Designing a nanobody against bacterial single-stranded DNA-binding protein

The target is a bacterial single-stranded DNA-binding protein: MNKVILMGRLTKKPEVKYTQQNVAVARYTLAVARRFQQKGQSEVDFINCITFGKSAEFAQKYLNKGKQIAIVGKIQVRSWENENSQKQWSTEVIVEEQYFADSKVNETEGNSFNTVEQSDDDLPF

The starting binder is a nanobody, numbered sequentially along its chain: QVQLVESGGGLVQVGGSLRLSCVVSGSVSGVNTVGWYRQAPGKRREMVADIERDGLILYAGSVKGRFTISRDNAKKTSYLQMNNVKPEDTGVYYCRLESSRDYWGQGTQVTVSS

The two are predicted to dock like this:
Amino acid sequence: MNKVILMGRLTKKPEVKYTQQNVAVARYTLAVARRFQQKGQSEVDFINCITFGKSAEFAQKYLNKGKQIAIVGKIQVRSWENENSQKQWSTEVIVEEQYFADSKVNETEGNSFNTVEQSDDDLPF
Amino acid sequence: QVQLVESGGGLVQVGGSLRLSCVVSGSVSGVNTVGWYRQAPGKRREMVADIERDGLILYAGSVKGRFTISRDNAKKTSYLQMNNVKPEDTGVYYCRLESSRDYWGQGTQVTVSS
Repeated sequence: MNKVILMGRLTKKPEVKYTQQNVAVARYTLAVARRFQQKGQSEVDFINCITFGKSAEFAQKYLNKGKQIAIVGKIQVRSWENENSQKQWSTEVIVEEQYFADSKVNETEGNSFNTVEQSDDDLPF
Repeated sequence: QVQLVESGGGLVQVGGSLRLSCVVSGSVSGVNTVGWYRQAPGKRREMVADIERDGLILYAGSVKGRFTISRDNAKKTSYLQMNNVKPEDTGVYYCRLESSRDYWGQGTQVTVSS
């Protein structure tokens, strides 16, 4: 079982790119506050995320710097060898589900996940 | 030292094709990304296409379906095939090699004319 659940804020607008098959790929970094705090100390984890297809299109359309979201996904560790036969590793969260995690929004009726068609246009919140 | 040399730029008509090449000389360890960027006058340099560390190939939305990046590891060369070019493709094209540091070529001019 490989599952990750995170809540945090985007550090910048997602970077969106496309595969040769025109599948959208979005990358963003979440700033996730640690539960443990000491006086005068702020600890934040920066978590690299990647998502594909419709989730990437959602990120492109709706997510911006500072937006708070919750995500469900899995950890992926990739490895490869460089030109010098040295093994390299990187870790990213593959995002499967994305949810707005805004503070209370009185204008959104019912489950907010099912009403994500609101845009930056003129939605009140 | 490490040098990246672009070639293949020039004048091309709208809808035409052009192939850019980038030859890498010298030794670079820990290469994560090989790519192409471009810069139009008065604008920031922007990504065009990347081959990432695990072989994943990605394109900017503005060029998807029109440009193709490839590489020949034996020749230490990367290529950018530009098809169906548009006026907004005009700019200086740079190859990039990312490792612990960024390496950039000097750039080659591409001008798209009607």

All structures and binding outcomes here are predictions from modeled target–binder complexes, not measurements.

Problem: How does the starting binder respond to S29P in CDR1 together with R53E/D54E/Y59E in CDR2?

Solution: It ranks far worse, and the start remains the running best. Originally, binder R53 rests against target W80, D54 forms a salt bridge with target R78, and Y59 contacts target Q20 while making a backbone hydrogen bond to target Y18. S29 has no stable partner. The variant cannot be placed reliably on the target, so no single replacement can be blamed.

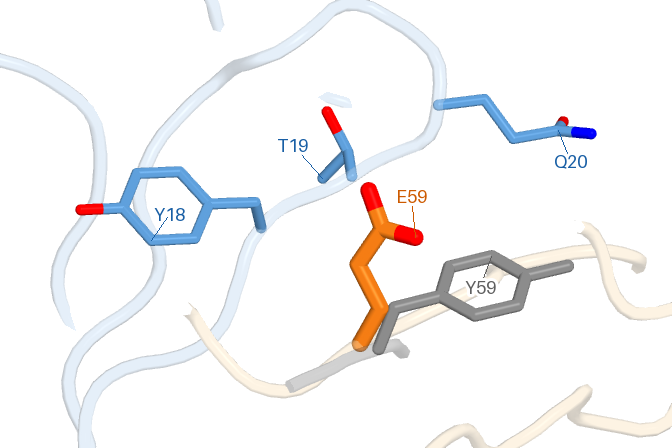
Y59E beside target Y18, T19 and Q20, with the old side chain gray, the new one orange and target residues blue. The close-ups each come from a single predicted structure, whose polar contacts are dashed; the discussion ignores those that don't recur across predictions.

Problem: What comes of G30N/V31I/N32K in CDR1 with S100R in CDR3?

Solution: The set is predicted to be harmless but no help, and is not kept. Binder N30 lies against target N82, which glycine only brushed, while K32 loses asparagine's faint touch on target W80. Positions 31 and 100 have no lasting target contact before or after. Little of the interface changes, which fits the outcome.

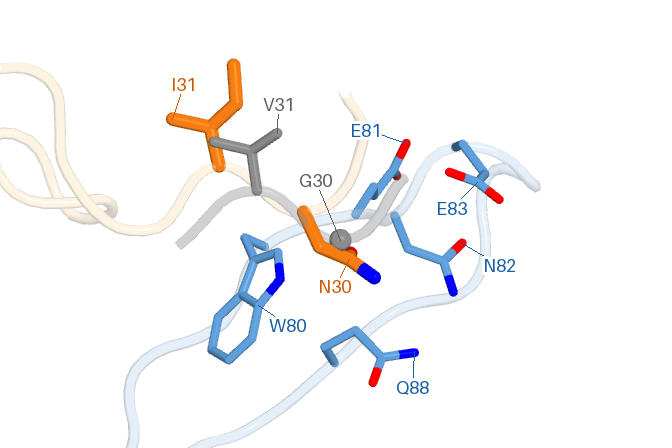
G30N and V31I near target W80, E81, N82 and E83.

Problem: What does the CDR2 charge reversal E52R do?

Solution: Predicted binding is far weaker, so E52 stays. The binder's glutamate forms a salt bridge with target R27, and with arginine there the modeled complex has no dependable arrangement. The likely cause is that an attraction becomes a repulsion in a positively charged part of the target.

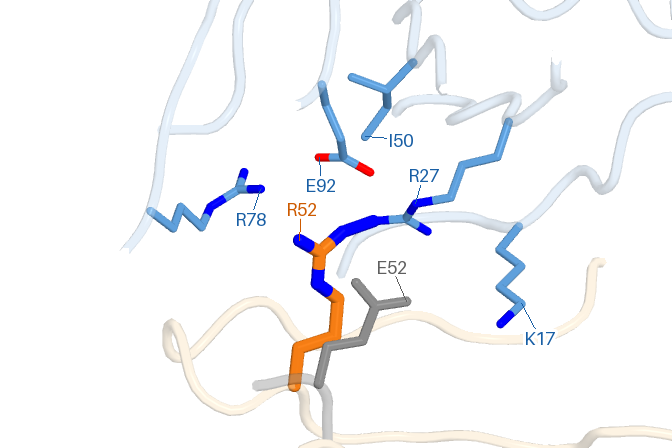
E52R among target K17, R27, R78 and E92.

Problem: How does G30N in CDR1 fare alongside R53T/D54T/L56F in CDR2?

Solution: The variant ranks worse and is dropped. Binder N30 hydrogen-bonds to target N82, and T53 adds a hydrogen bond to the existing contact with target W80. F56 reaches target T19, V25 and F52, whereas leucine only skimmed target R27 and R78. T54 lies against target R78 and W80 but cannot form aspartate's salt bridge. That loss may outweigh the gains, though this step does not isolate it.

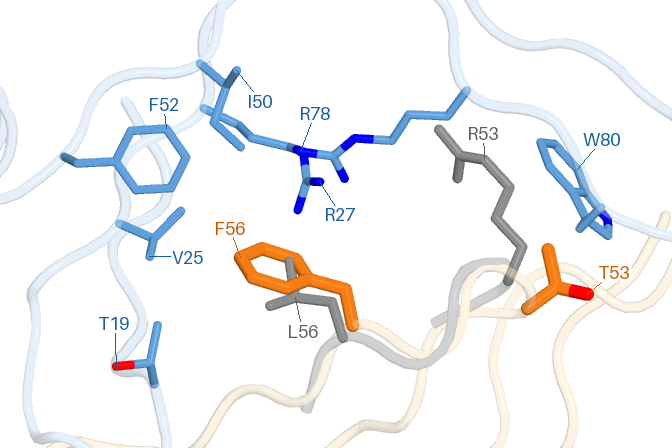
L56F and R53T with target T19, V25, F52, R78 and W80.

Problem: What follows from the conservative CDR2 replacement L56I?

Solution: Predicted affinity falls, and leucine is retained. Binder L56 grazes target R27 and R78, while isoleucine grazes only R78. So small a difference in contacts does not really explain the result.

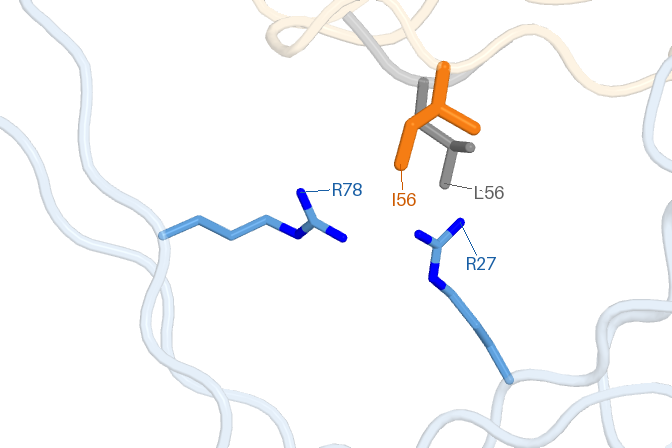
L56I next to target R27 and R78.

Problem: What about an aromatic ring at the same position, L56Y?

Solution: This is predicted to destabilize the complex, and the start is still the running best. The binder's tyrosine trades leucine's light contacts with target R27 and R78 for P124 and F125 at the target's C-terminus. Such a tail may be too mobile to offer much support, but the contacts give no firm reason.

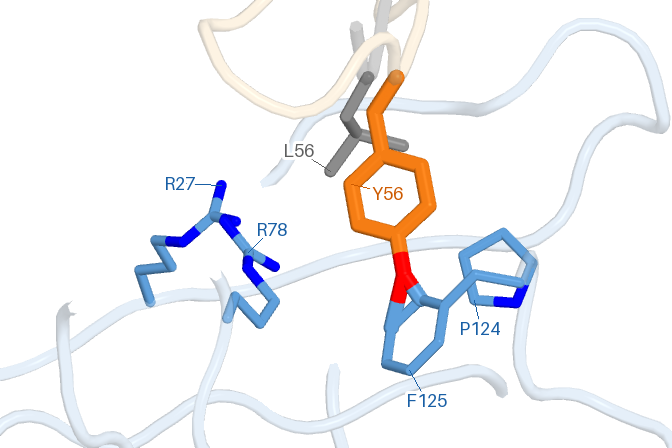
L56Y with target R27, R78, P124 and F125.

Problem: What happens with S29K in CDR1 and I57G/L58V/Y59N in CDR2?

Solution: The combination is predicted to be very harmful and is discarded. In the running best, binder L58 sits against target K17, T19 and V25, Y59 bonds to the backbone of target Y18, and I57 lightly brushes target Y18 to Q20. S29 makes no regular contact. The variant finds no convincing binding position. A flexible glycine and a shorter side chain at 58 might loosen this stretch, but the effects cannot be separated.

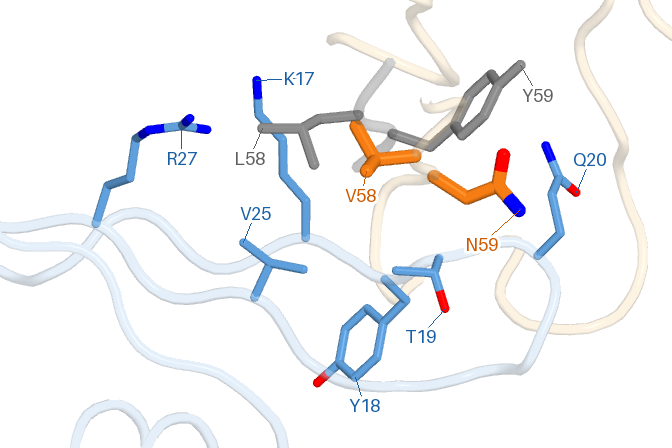
L58V and Y59N facing target K17, Y18, T19, Q20 and V25.

Problem: What is the effect of R53F in CDR2?

Solution: Predicted affinity rises, and this variant becomes the running best. Where the binder's arginine contacted only target W80, phenylalanine lies against both W80 and R78. Binder E52 gains a salt bridge to target R78, and S99 in CDR3 gains hydrogen bonds to target E83, including its backbone. An aromatic ring suits the flat faces of tryptophan and arginine, and removing a positive charge near R78 probably helps too.

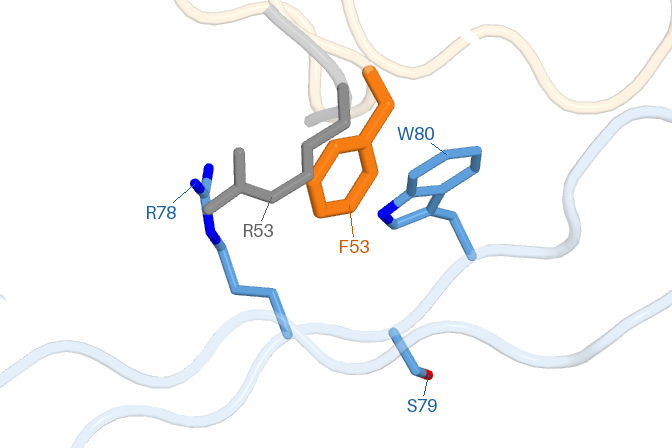
R53F beside target R78, S79 and W80, with the old binder overlaid on the new pose.

Problem: With F53 in place, what does S29P/D54T/S99D/Y103L, spread over all three CDRs, do?

Solution: It ranks far worse and is not adopted. Binder P29 still touches target E83 but loses serine's backbone hydrogen bond to it. D99 puts a negative charge near that glutamate in place of serine's hydrogen bonds, and L103 gives up tyrosine's bond and contact there. T54 still touches target R78, but the salt bridges to it from both 54 and E52 are gone. Disruption around E83 and R78 plausibly adds up, despite a new hydrogen bond from binder K64 to target N22.

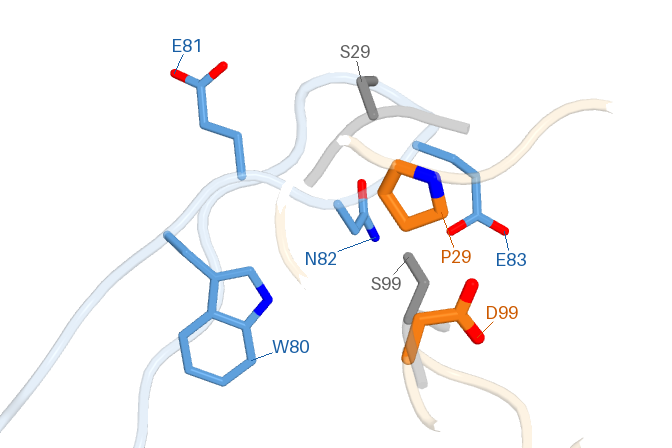
S29P and S99D near target W80, E81, N82 and E83.

Problem: How does the running best take G30P in CDR1 with D54K/I57V/Y59V in CDR2?

Solution: Predicted binding is much weaker, and the replacements are set aside. Beforehand, binder G30 and I57 make only glancing contacts, D54 pairs with target R78, and Y59 runs alongside target Y18 to Q20. Afterward, no trustworthy complex emerges. Lysine facing R78 is a reasonable suspect because like charges repel, but the other changes may contribute.

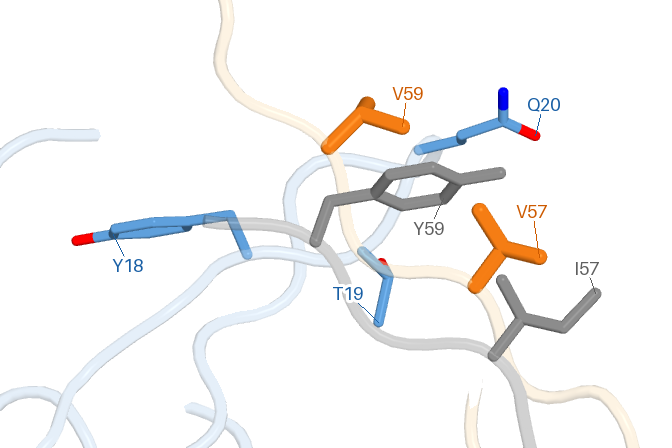
Y59V and I57V alongside target Y18, T19 and Q20.

Problem: What does shortening a CDR2 side chain with I57A do?

Solution: It is predicted to be harmful, so the R53F design remains the running best. Either residue only skims target Y18, T19 and Q20. The differences lie elsewhere: binder S99 and S100 lose their hydrogen bonds to target E83, while K64 gains one to target N22. The binder may sit slightly differently, though the local contacts do not show why.

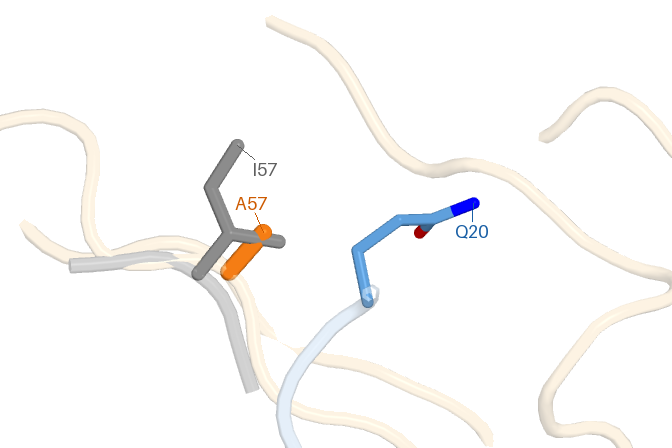
I57A near target Q20.

Problem: What if I57A comes together with V28H/V31I/N32L in CDR1?

Solution: The set is predicted to stabilize the complex, and all four replacements join F53 in the new running best. Binder V28 hardly reached target E83, whereas H28 makes a backbone hydrogen bond to it and rests against both E83 and N84. L32 contacts target N82, where asparagine contacted W80, and I31 and A57 remain peripheral. Binder V2 and S27 now meet target E83 and S29 meets target E81, although S100 loses some contact with E83. Since I57A alone ranks worse, the gain probably comes from the CDR1 group fitting this target loop more closely.

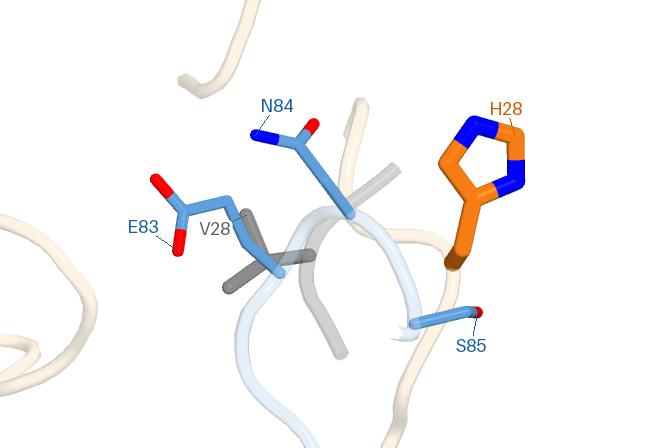
V28H beside target E83, N84 and S85, with the old binder overlaid on the new pose.

Problem: What does Y59H in CDR2 change?

Solution: Predicted affinity holds about level, and tyrosine stays. The binder's histidine keeps the backbone hydrogen bond to target Y18 and the contact with target Q20. It loses tyrosine's contact with target T19 and hydrogen bond to Q20, but adds a bond to the Y18 backbone. Binder framework residues G65 and T68 also reach target N22 and Q20, respectively. These exchanges seem to balance.

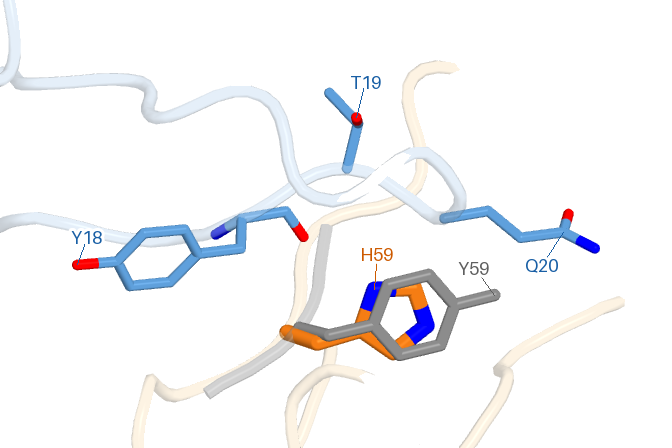
Y59H alongside target Y18, T19 and Q20.

Problem: What results from L32S in CDR1 with D54Y/L58S/Y59D in CDR2?

Solution: The variant ranks far worse, leaving the running best unchanged. The replacements touch binder L32's contact with target N82, D54's salt bridge to target R78, L58's seat on target K17, T19 and V25, and Y59's pairing with target Y18. No well-defined complex is predicted. Losing both a charge pair and nonpolar contact could explain this, but their shares are unknown.

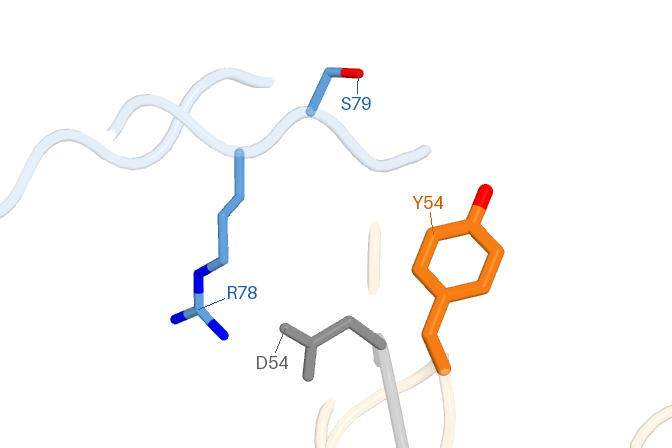
D54Y near target R78 and S79, with the variant overlaid on the earlier design's pose.

Problem: How does the CDR1 replacement H28T fare on its own?

Solution: Predicted binding is weaker, so H28 is kept. Threonine has no persistent target contact, losing histidine's hold on target E83 and N84. Binder V2, S27 and S29 also lose their contacts with that loop, and new ones from F53 to target S79 and T68 to target Q20 do not compensate. Valine also made little contact here, suggesting that histidine fits the loop better than short, branched side chains do.

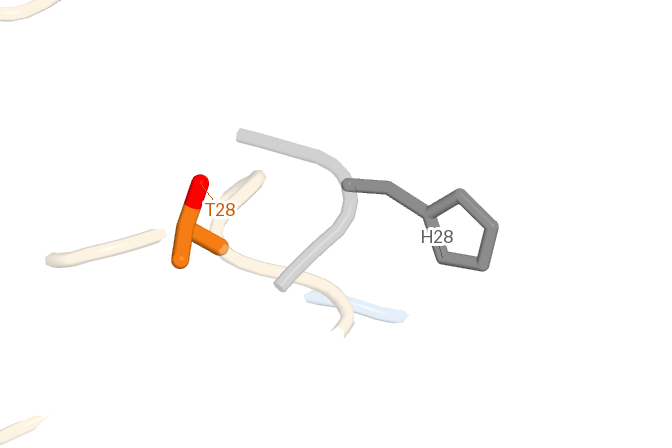
H28T, with the old binder overlaid on the new pose and no target residue close enough to draw.

Problem: What happens when CDR2 receives L58D?

Solution: Predicted affinity falls sharply, and L58 remains. The binder's leucine nestles against target K17, T19 and V25, while the aspartate variant settles into no reliable position. Although a lysine is nearby, this patch seems to need nonpolar bulk against V25 and the carbon portions of K17 and T19. Burying a short, charged group there would be costly.

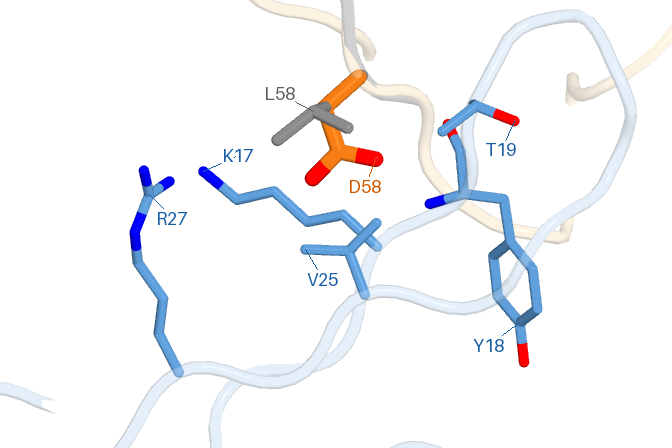
L58D facing target K17, T19, V25 and R27, with the variant overlaid on the earlier design's pose.

Problem: What is the outcome of H28V/L32K/F53R/D102V, which spans the three CDRs?

Solution: It is predicted to destabilize the complex greatly and is not carried forward. Binder V28 only brushes target E83, K32 loses leucine's contact with target N82, and R53 keeps target W80 but loses R78. Binder V2, S27 and S29 also let go of the target loop, while position 102 makes no stable contact either way. The result agrees with the single replacements at 28 and 53, without showing which loss matters most.

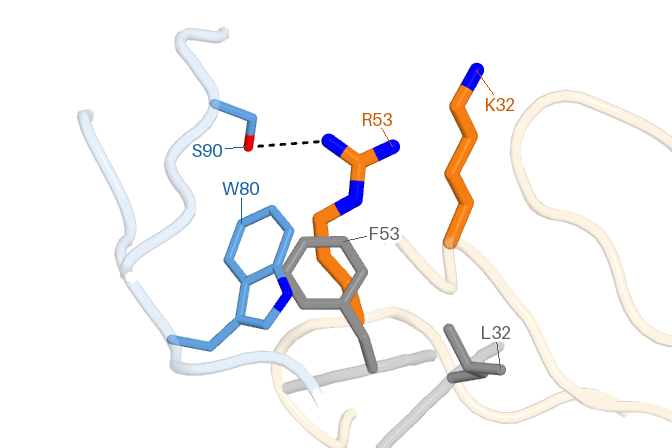
F53R and L32K with target W80 and S90, the old binder overlaid on the new pose.

Problem: What does the aliphatic replacement Y59L do in CDR2?

Solution: It ranks about the same, and the running best stands. The binder's leucine preserves the backbone bond to target Y18 and contact with target Q20, but not the T19 contact or the hydrogen bond to Q20. Binder A57, T68 and I69 gain contacts with Q20, while S27 loses target E83 and H28 loses its E83 backbone bond and N84 contact. As with histidine, the shared backbone pairing appears to matter more than the particular side chain.

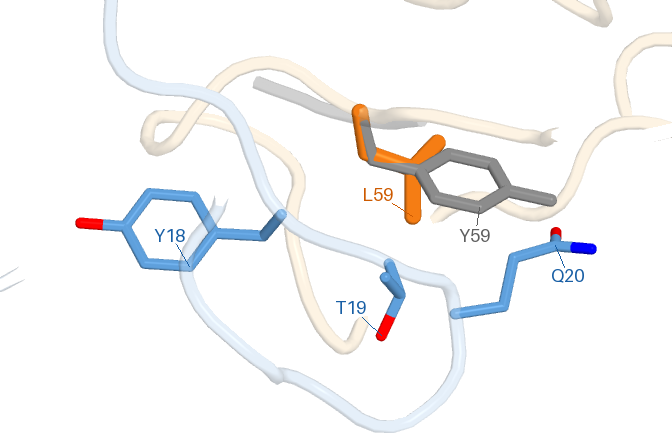
Y59L alongside target Y18, T19 and Q20.

Problem: What is the effect of S100N in CDR3?

Solution: The replacement is predicted to be very harmful, so serine stays. Binder S100 hydrogen-bonds to target E83 through both its backbone and side chain, whereas asparagine makes no lasting contact. Binder V2 and S27 lose E83 as well, and H28 loses its backbone bond to it. Arginine was tolerated in a combined step when position 100 had no stable partner, so a small serine probably matters only once the binder closes around E83.

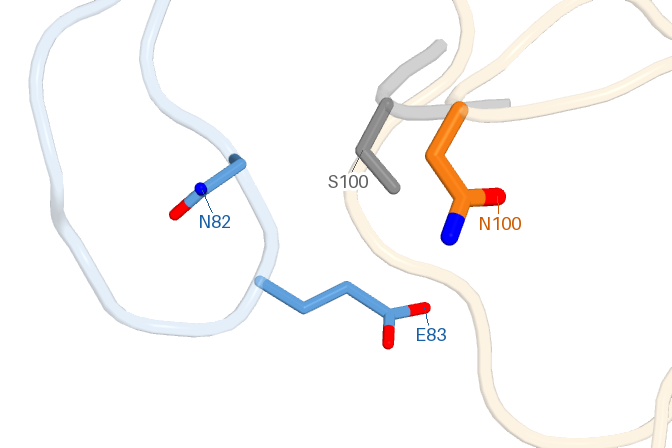
S100N near target N82 and E83.

The best design overall carries V28H/V31I/N32L/R53F/I57A, ranks far better than the start and has a confidently predicted interface: QVQLVESGGGLVQVGGSLRLSCVVSGSHSGILTVGWYRQAPGKRREMVADIEFDGLALYAGSVKGRFTISRDNAKKTSYLQMNNVKPEDTGVYYCRLESSRDYWGQGTQVTVSS

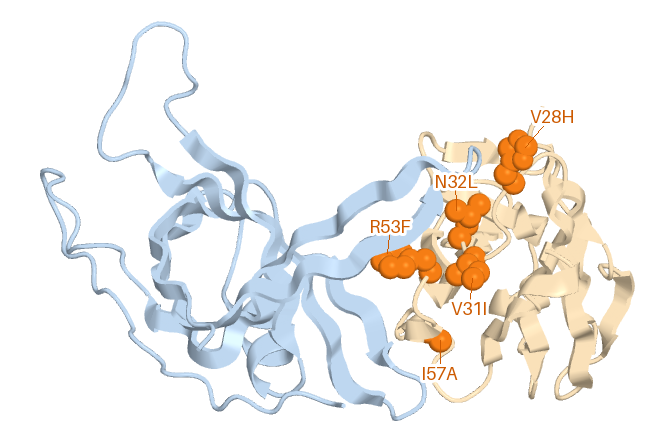
The whole final complex, with the target pale blue, the binder pale orange and side chains that differ from the start as orange spheres.

The predictions favor a binder that engages three parts of this target. At the target's basic residues, they favor acidic partners: binder D50 for K17, E52 for R27 and R78, and D54 for R78. An aromatic F53 next to them covers target R78 and W80. Position 52 should not be made positive. Every variant that changes D54 also ranks lower, though always with other replacements present.

Along the target strand around Y18, the predictions favor nonpolar L58 against K17, T19 and V25, and a backbone hydrogen bond from binder position 59 to Y18. Tyrosine, histidine and leucine serve about equally at 59. Aspartate at 58 is best avoided, and leucine at 56 ranks above isoleucine or tyrosine.

Around the target loop bearing E83, they favor binder H28 and hydroxyl side chains at S99, S100 and Y103 that hydrogen-bond to the glutamate. Threonine at 28 and asparagine at 100 are disfavored, and an acid at 99 is suspect. Across the interface, predicted binding is strongest when these charge pairs, nonpolar contacts and loop hydrogen bonds are held together.